Mutating a nanobody against an archaeal PadR domain

The starting design is a 125-residue nanobody that rests all three CDR loops on its target, a PadR N-terminal domain-containing transcription regulator from unclassified Candidatus Bathyarchaeota. Every structure and effect on binding described here comes from computation, not from measurement.

Target: MAEEQLLRSIKLGFSKPLILWLLRSKPRSGYELIKEVMRLTGVKLKPSFIYPFLHSLERGGYLAGRWAERGRRRIKYYHVTEKGERLLQRIREIFKSGFGEVLLSL

Starting design: QVQLVESGGGSVQAGGSLRLSCVASGDIDDVVQFGWFRQAPGKEREGVAALFLYGGETYYADSVKGRFTVSLDNAKNTVYLQMNSLKPEDTALYYCAADLEPVEAGEGPDDYDYWGQGTQVTVSA

Modelled complex:
Amino acid sequence: MAEEQLLRSIKLGFSKPLILWLLRSKPRSGYELIKEVMRLTGVKLKPSFIYPFLHSLERGGYLAGRWAERGRRRIKYYHVTEKGERLLQRIREIFKSGFGEVLLSL
Amino acid sequence: QVQLVESGGGSVQAGGSLRLSCVASGDIDDVVQFGWFRQAPGKEREGVAALFLYGGETYYADSVKGRFTVSLDNAKNTVYLQMNSLKPEDTALYYCAADLEPVEAGEGPDDYDYWGQGTQVTVSA
Repeated sequence: MAEEQLLRSIKLGFSKPLILWLLRSKPRSGYELIKEVMRLTGVKLKPSFIYPFLHSLERGGYLAGRWAERGRRRIKYYHVTEKGERLLQRIREIFKSGFGEVLLSL
Repeated sequence: QVQLVESGGGSVQAGGSLRLSCVASGDIDDVVQFGWFRQAPGKEREGVAALFLYGGETYYADSVKGRFTVSLDNAKNTVYLQMNSLKPEDTALYYCAADLEPVEAGEGPDDYDYWGQGTQVTVSA
């Protein structure tokens, strides 16, 4: 039990870069992001975690949202902006640095 | 699964006020948006108000702006619709609805994931 909780916490700690990577690949809704993170990691993100994060990046201009029709519903999809692409480049640099080398040496 | 139970409906004269309540239970941590809808006999269900939980944004239909207020009491898991300056045209069956993903709010009959059974509001001249 303690080991599983620790591993889950580590996966949760990497969820923000994972969300950005998923959004670079194609536009996605917050609901779709919760499902994709669950599929890839086994971690179910709470709406109280993901939506404040998405909204913060949208306010900062790193993401843009648009409403699109899906059946009778209009769903908000997010995509990475040009400013967001530059942020992703900076994030990749973090993982290419000594920080990333330490984590991979484990 | 989310359960929604409305209350607070009734009869009132024009100009009066009512407060509707909607108690949410079950898997409510997954809910991101609440809506109030209404349906008069022979009419399509229409959106009245909506509240998105993680942005503080609200929607009101033009016909109720300035008269109705939607709010949430997180401690009681209860959504309210305060209805002031009621008109006979507000007579309808009022529904609380909850959704697991953000939907663009509007006057259309939207298809939220969960619905209450409704509470009747009758406004007499």

Numbering runs sequentially along each chain, not by an antibody scheme. Binder Val32, Tyr54 and Pro102 cover a helical patch around target Pro47 and Tyr51, while binder Asp30 pairs with target Lys44. The acidic CDR3 meets strands carrying target Arg70, Arg73 and Arg74. Each candidate mutates the binder and is compared with the parent sequence, the best design so far.

The first candidate changes glutamate 104 to aspartate and aspartate 113 to histidine. Glu104 lies against target Trp67 and holds target Arg74 by backbone and charge, while Asp113 pairs with target Arg73. The combination is predicted to be harmful. Asp104 keeps those contacts but His113 has no steady partner, so the lost salt bridge may be the cost.

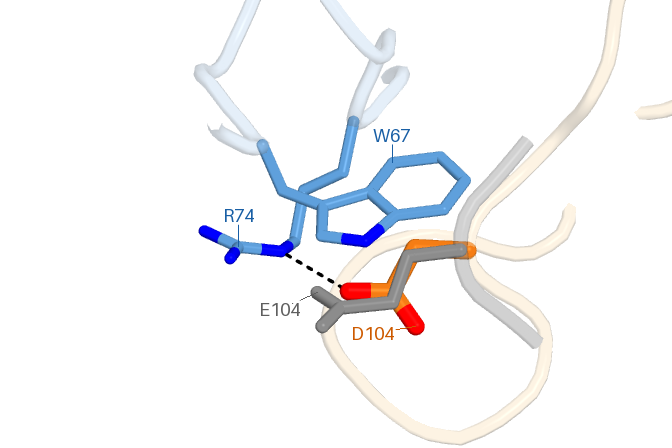
Glutamate 104 to aspartate, with the old side chain gray, the new orange, and target Trp67 and Arg74 blue. These views use one predicted model apiece and draw its polar contacts as dashes; some don't hold up in repeat predictions, and the text doesn't count them.

Next come aspartate 99 to glutamate and aspartate 110 to glutamate. Asp99 forms a salt bridge with target Arg73; Asp110 has no stable contact. These mutations are predicted to be very harmful, leaving no reliable binding pose. Charge is preserved, which suggests that side-chain length matters.

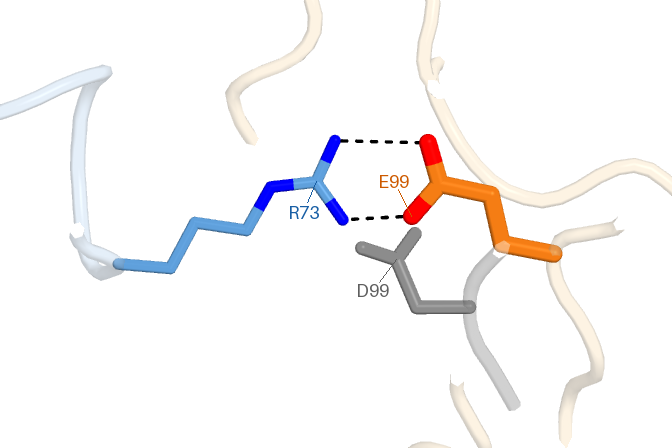
Aspartate 99 to glutamate, beside target Arg73.

Another candidate combines aspartate 29 to tyrosine, tyrosine 54 to asparagine and aspartate 113 to glutamate. Asp29 grazes target Pro47, and Asp113 pairs with target Arg73. Tyr54 covers target Pro47, Ser48, Tyr51 and Pro52, with a backbone hydrogen bond to target His55. The set is predicted to be very harmful. The nanobody cannot be placed confidently, perhaps partly because asparagine cannot replace a broad aromatic surface.

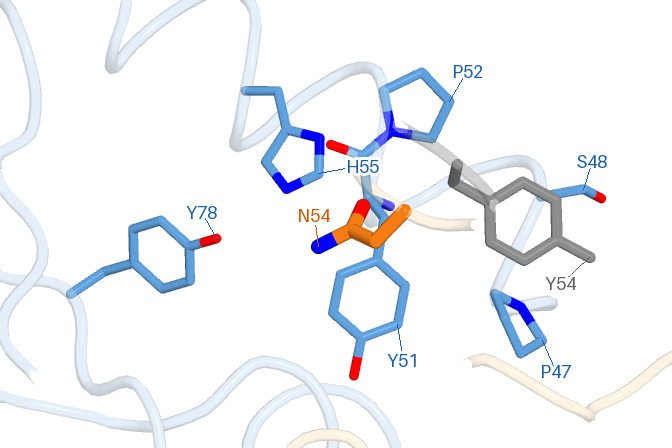
Tyrosine 54 to asparagine, overlaid on the parent pose near target Pro47, Tyr51 and His55.

Tyrosine 54 to isoleucine, glycine 55 to isoleucine and glutamate 104 to leucine alter the helix contact, a light touch on target His55 and the pairing with target Arg74. Together they are predicted to be strongly harmful, and no dependable pose emerges. Added hydrophobic bulk apparently cannot substitute for shape and charge.

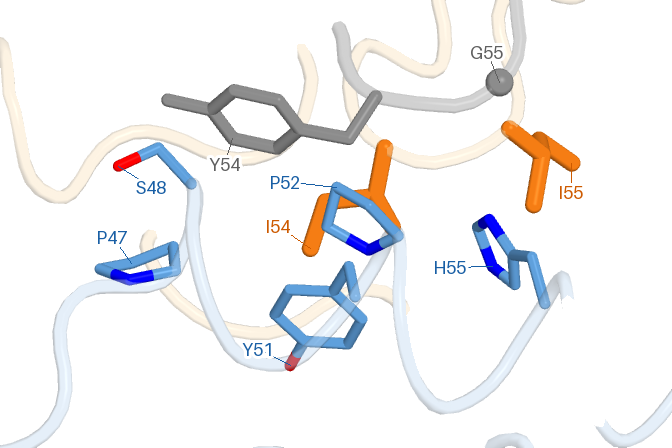
Tyrosine 54 and glycine 55 to isoleucine, overlaid on the parent pose near target Tyr51 and His55.

Glycine 55 to threonine comes with glutamate 101 to asparagine and aspartate 113 to glutamine. Glu101 rests on target Tyr31 and Ile75 and pairs with target Arg70. This candidate is predicted to be very harmful. Its placement is uncertain, plausibly because acids facing target arginines are neutralized.

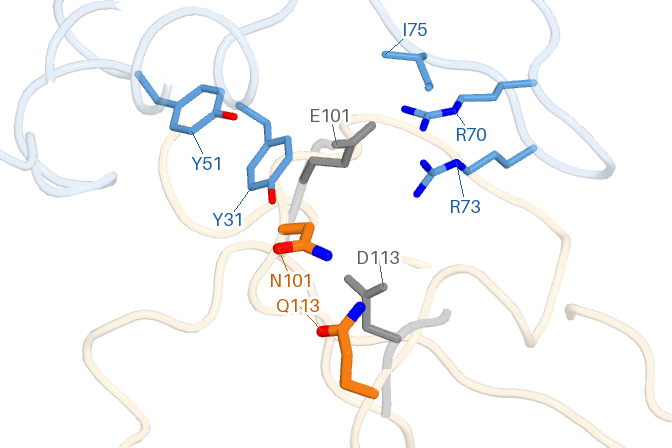
Glutamate 101 to asparagine and aspartate 113 to glutamine, with target Tyr31, Arg70, Arg73 and Ile75.

The next mutations are aspartate 30 to asparagine, phenylalanine 52 to tyrosine and aspartate 111 to lysine. Asp30 pairs with target Lys44, Phe52 has no steady contact, and Asp111 brushes target Arg73. They are predicted to be severely harmful, with no trustworthy pose. Removing acids and adding lysine probably suits this basic surface poorly.

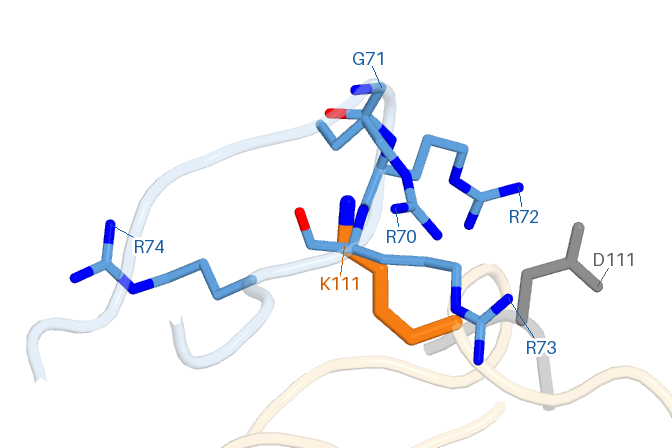
Aspartate 111 to lysine, overlaid on the parent pose near target Arg70 through Arg74.

Aspartate 30 to threonine, valine 32 to leucine and tyrosine 54 to leucine change the partner of target Lys44 and both residues covering target Pro47 and Tyr51. The result is predicted to be very harmful. Without a credible pose, lost charge and disturbed packing both remain possible causes.

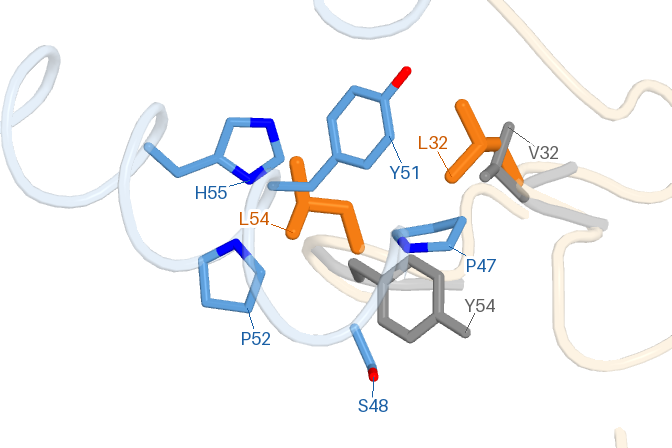
Tyrosine 54 and valine 32 to leucine, overlaid on the parent pose near target Pro47 and Tyr51.

Tyrosine 54 to lysine, glutamate 104 to lysine and aspartate 113 to serine replace the ring on the helix and partners of target Arg74 and Arg73. This is predicted to be strongly harmful. No clear arrangement appears, and repulsion from the target's arginines may contribute.

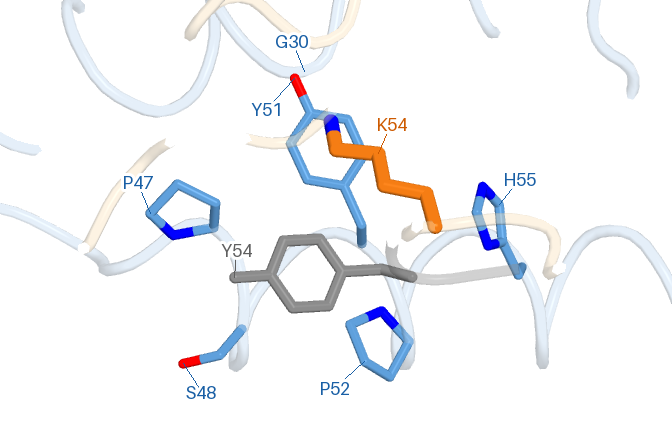
Tyrosine 54 to lysine, overlaid on the parent pose near target Pro47, Tyr51 and His55.

Tyrosine 54 to alanine, on the helix, is paired with glutamate 104 to aspartate, beside target Arg74. The pair is predicted to be very harmful, and the pose is unresolved. Asp104 kept its contacts in the first candidate, so suspicion falls on the missing ring, although that mutation is not tested alone.

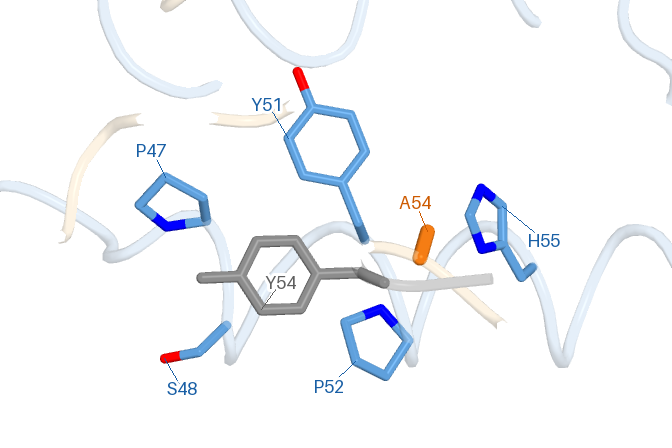
Tyrosine 54 to alanine, overlaid on the parent pose near target Pro47, Tyr51 and Pro52.

Valine 32 to phenylalanine and aspartate 113 to glutamine affect packing on target Pro47 and Tyr51 and a salt bridge to target Arg73. They are predicted to be severely harmful. No convincing pose remains, possibly through crowding at the helix, lost charge, or both.

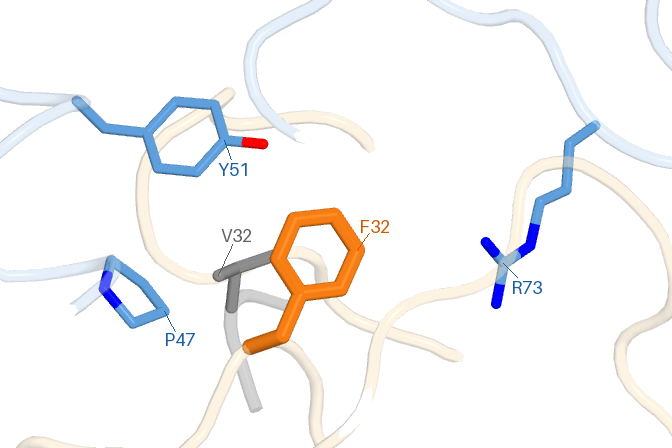
Valine 32 to phenylalanine, with target Pro47, Tyr51 and Arg73.

Valine 32 to lysine, at the helix, joins valine 103 to alanine and glutamate 104 to tyrosine. Val103 skims the strands where Glu104 holds target Arg74. This combination is predicted to be very harmful and yields no reliable placement. A charge in a nonpolar contact and a missing acid are plausible reasons.

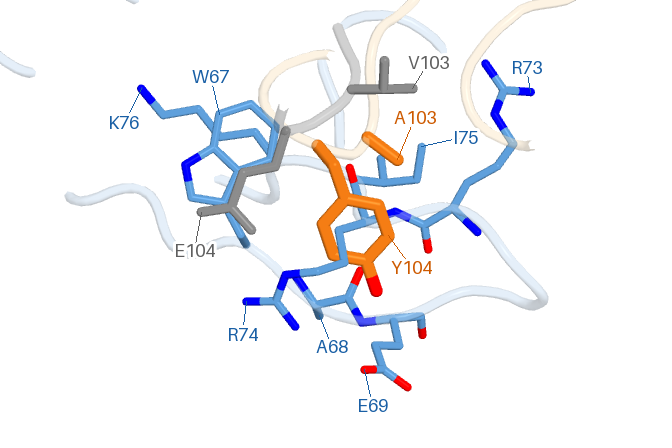
Glutamate 104 to tyrosine and valine 103 to alanine, overlaid on the parent pose near target Trp67, Arg74 and Ile75.

Glycine 55 to serine and aspartate 99 to glycine change a light contact with target His55 and a salt bridge with target Arg73. The pair is predicted to be helpful, and both mutations enter the parent sequence. Ser55 still only grazes target His55, and Gly99 has no steady contact. However, binder Asp110 now packs and pairs with target Arg72 and makes a backbone hydrogen bond to target Arg73. Glycine may let CDR3 settle differently, though the mutations are not separated.

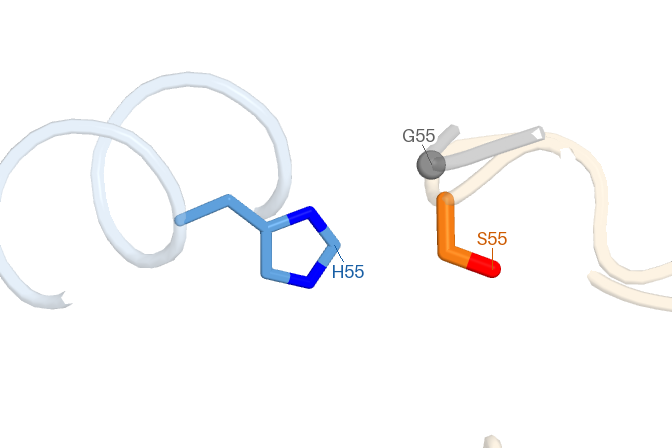
Glycine 55 to serine, beside target His55.

On this parent, tyrosine 54 to arginine and glutamate 101 to leucine replace the ring on the helix and the partner of target Arg70. They are predicted to be very harmful. The pose becomes uncertain, probably because both main contact patches are disturbed.

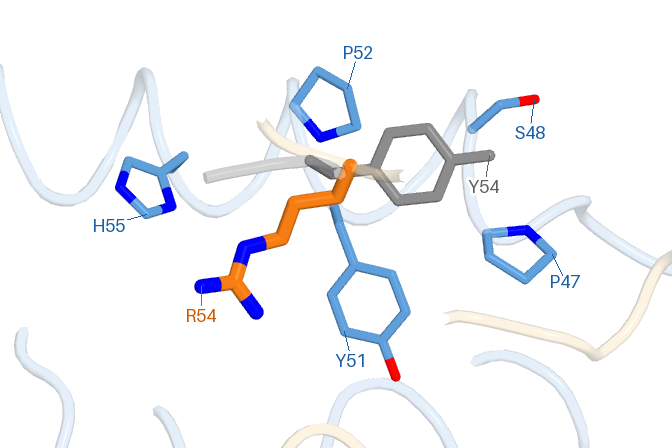
Tyrosine 54 to arginine, near target Pro47, Tyr51 and His55.

Tyrosine 54 to lysine and glutamate 104 to glutamine revisit the helix and target Arg74. This candidate is predicted to be harmful. Lys54 lies against target Tyr51 and Pro52 but gives up target Pro47, Ser48 and His55, and binder Val32 loses target Tyr51. Gln104 keeps its packing and backbone bond, but a hydrogen bond replaces the salt bridge. Thinner packing and weaker charge attraction could both matter.

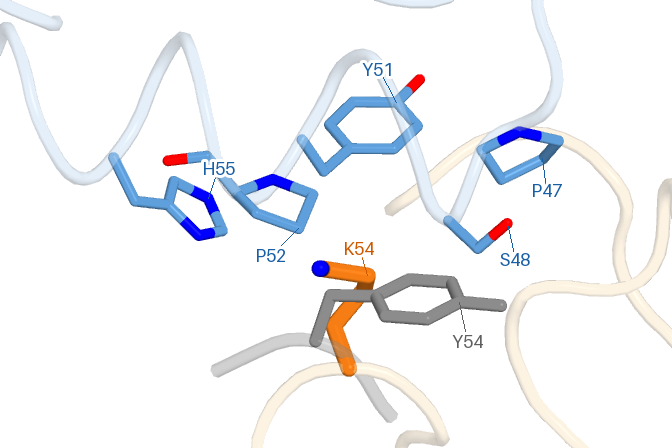
Tyrosine 54 to lysine, near target Pro47, Ser48, Tyr51 and Pro52.

Leucine 100 to phenylalanine, glutamate 101 to aspartate and aspartate 110 to glycine alter a faint contact with target Tyr31 and the partners of target Arg70 and Arg72. The set is predicted to be harmful. The nanobody sits differently, with Phe100 and Gly110 lacking steady contacts and Asp101 just reaching target Lys44. The original acids may help hold CDR3 on the strands.

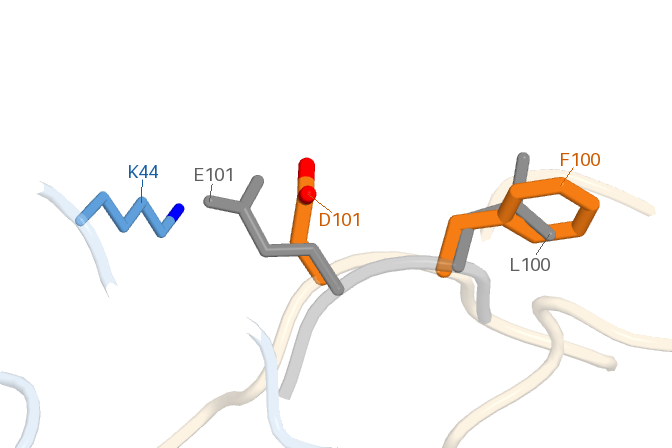
Glutamate 101 to aspartate and leucine 100 to phenylalanine near target Lys44, with the parent overlaid on the new pose.

Aspartate 29 to alanine, leucine 100 to isoleucine and aspartate 113 to glycine follow. Asp29 brushes target Lys46 and Pro47, Leu100 grazes target Tyr31, and Asp113 pairs with target Arg73. These changes are predicted to be strongly harmful. The pose shifts and none of the new residues engages steadily, perhaps reflecting lost electrostatic anchoring.

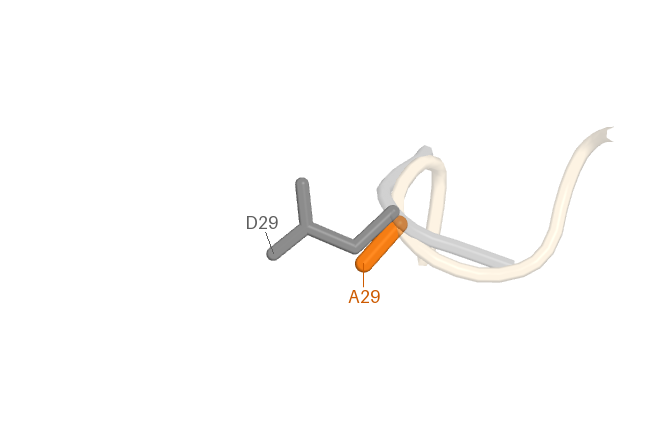
Aspartate 29 to alanine, with the parent overlaid on the new pose and no target residue close enough to draw.

Another candidate carries glutamine 33 to valine, leucine 53 to isoleucine and proline 102 to glutamate. Of the old residues, only Pro102 has a steady contact, on target Tyr51. The set is predicted to be helpful and is carried forward. Glu102 retains that packing, hydrogen-bonds to target His55 and Tyr78, and adds packing and a backbone-to-backbone hydrogen bond with target Lys76. Binder Leu100 settles onto target Tyr31, while binder Tyr54 loses its bond to target His55 and binder Val103 its packing on target Arg73. Unlike proline, glutamate offers a backbone NH and a carboxylate, which may explain the gain. Val33 and Ile53 make no steady contact but could contribute indirectly.

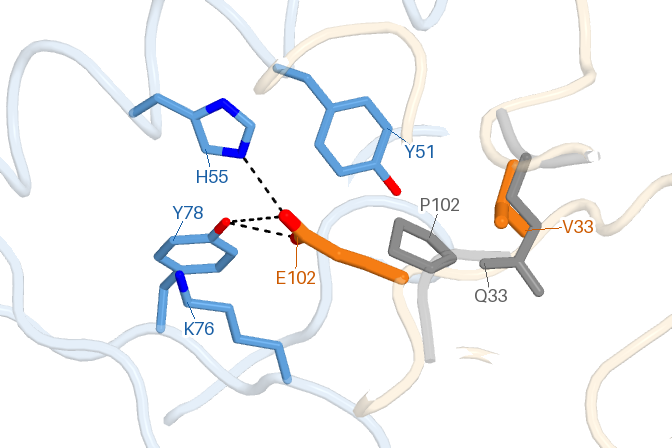
Proline 102 to glutamate and glutamine 33 to valine, with target Tyr51, His55, Lys76 and Tyr78.

This candidate is the best overall, carrying Val33, Ile53, Ser55, Gly99 and Glu102. Its interface is confidently modelled, and it is predicted to be far better than the start.

Final design: QVQLVESGGGSVQAGGSLRLSCVASGDIDDVVVFGWFRQAPGKEREGVAALFIYSGETYYADSVKGRFTVSLDNAKNTVYLQMNSLKPEDTALYYCAAGLEEVEAGEGPDDYDYWGQGTQVTVSA

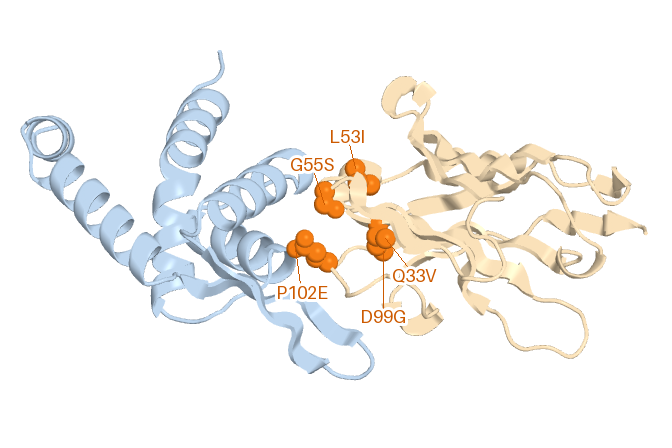
The final complex, with the target pale blue, the binder pale orange and side chains that differ from the start as orange spheres.

Against this target, the predictions favor an acidic binder with close packing on the helix. Binder Asp29 and Asp30 meet target Lys46 and Lys44, while binder Glu101, Glu104, Asp110 and Asp113 engage target Arg70, Arg72, Arg73 and Arg74. Around target Pro47 and Tyr51, they favor the binder's compact Val32 and aromatic Tyr54, with nonpolar Leu100 against target Tyr31. They also favor a CDR3 that bonds to the target's backbone through Glu102 and Glu104, possibly aided by a flexible Gly99. They disfavor combinations that replace Tyr54, enlarge Val32, add positive charge or remove the acids listed here, though each position is only ever changed alongside others.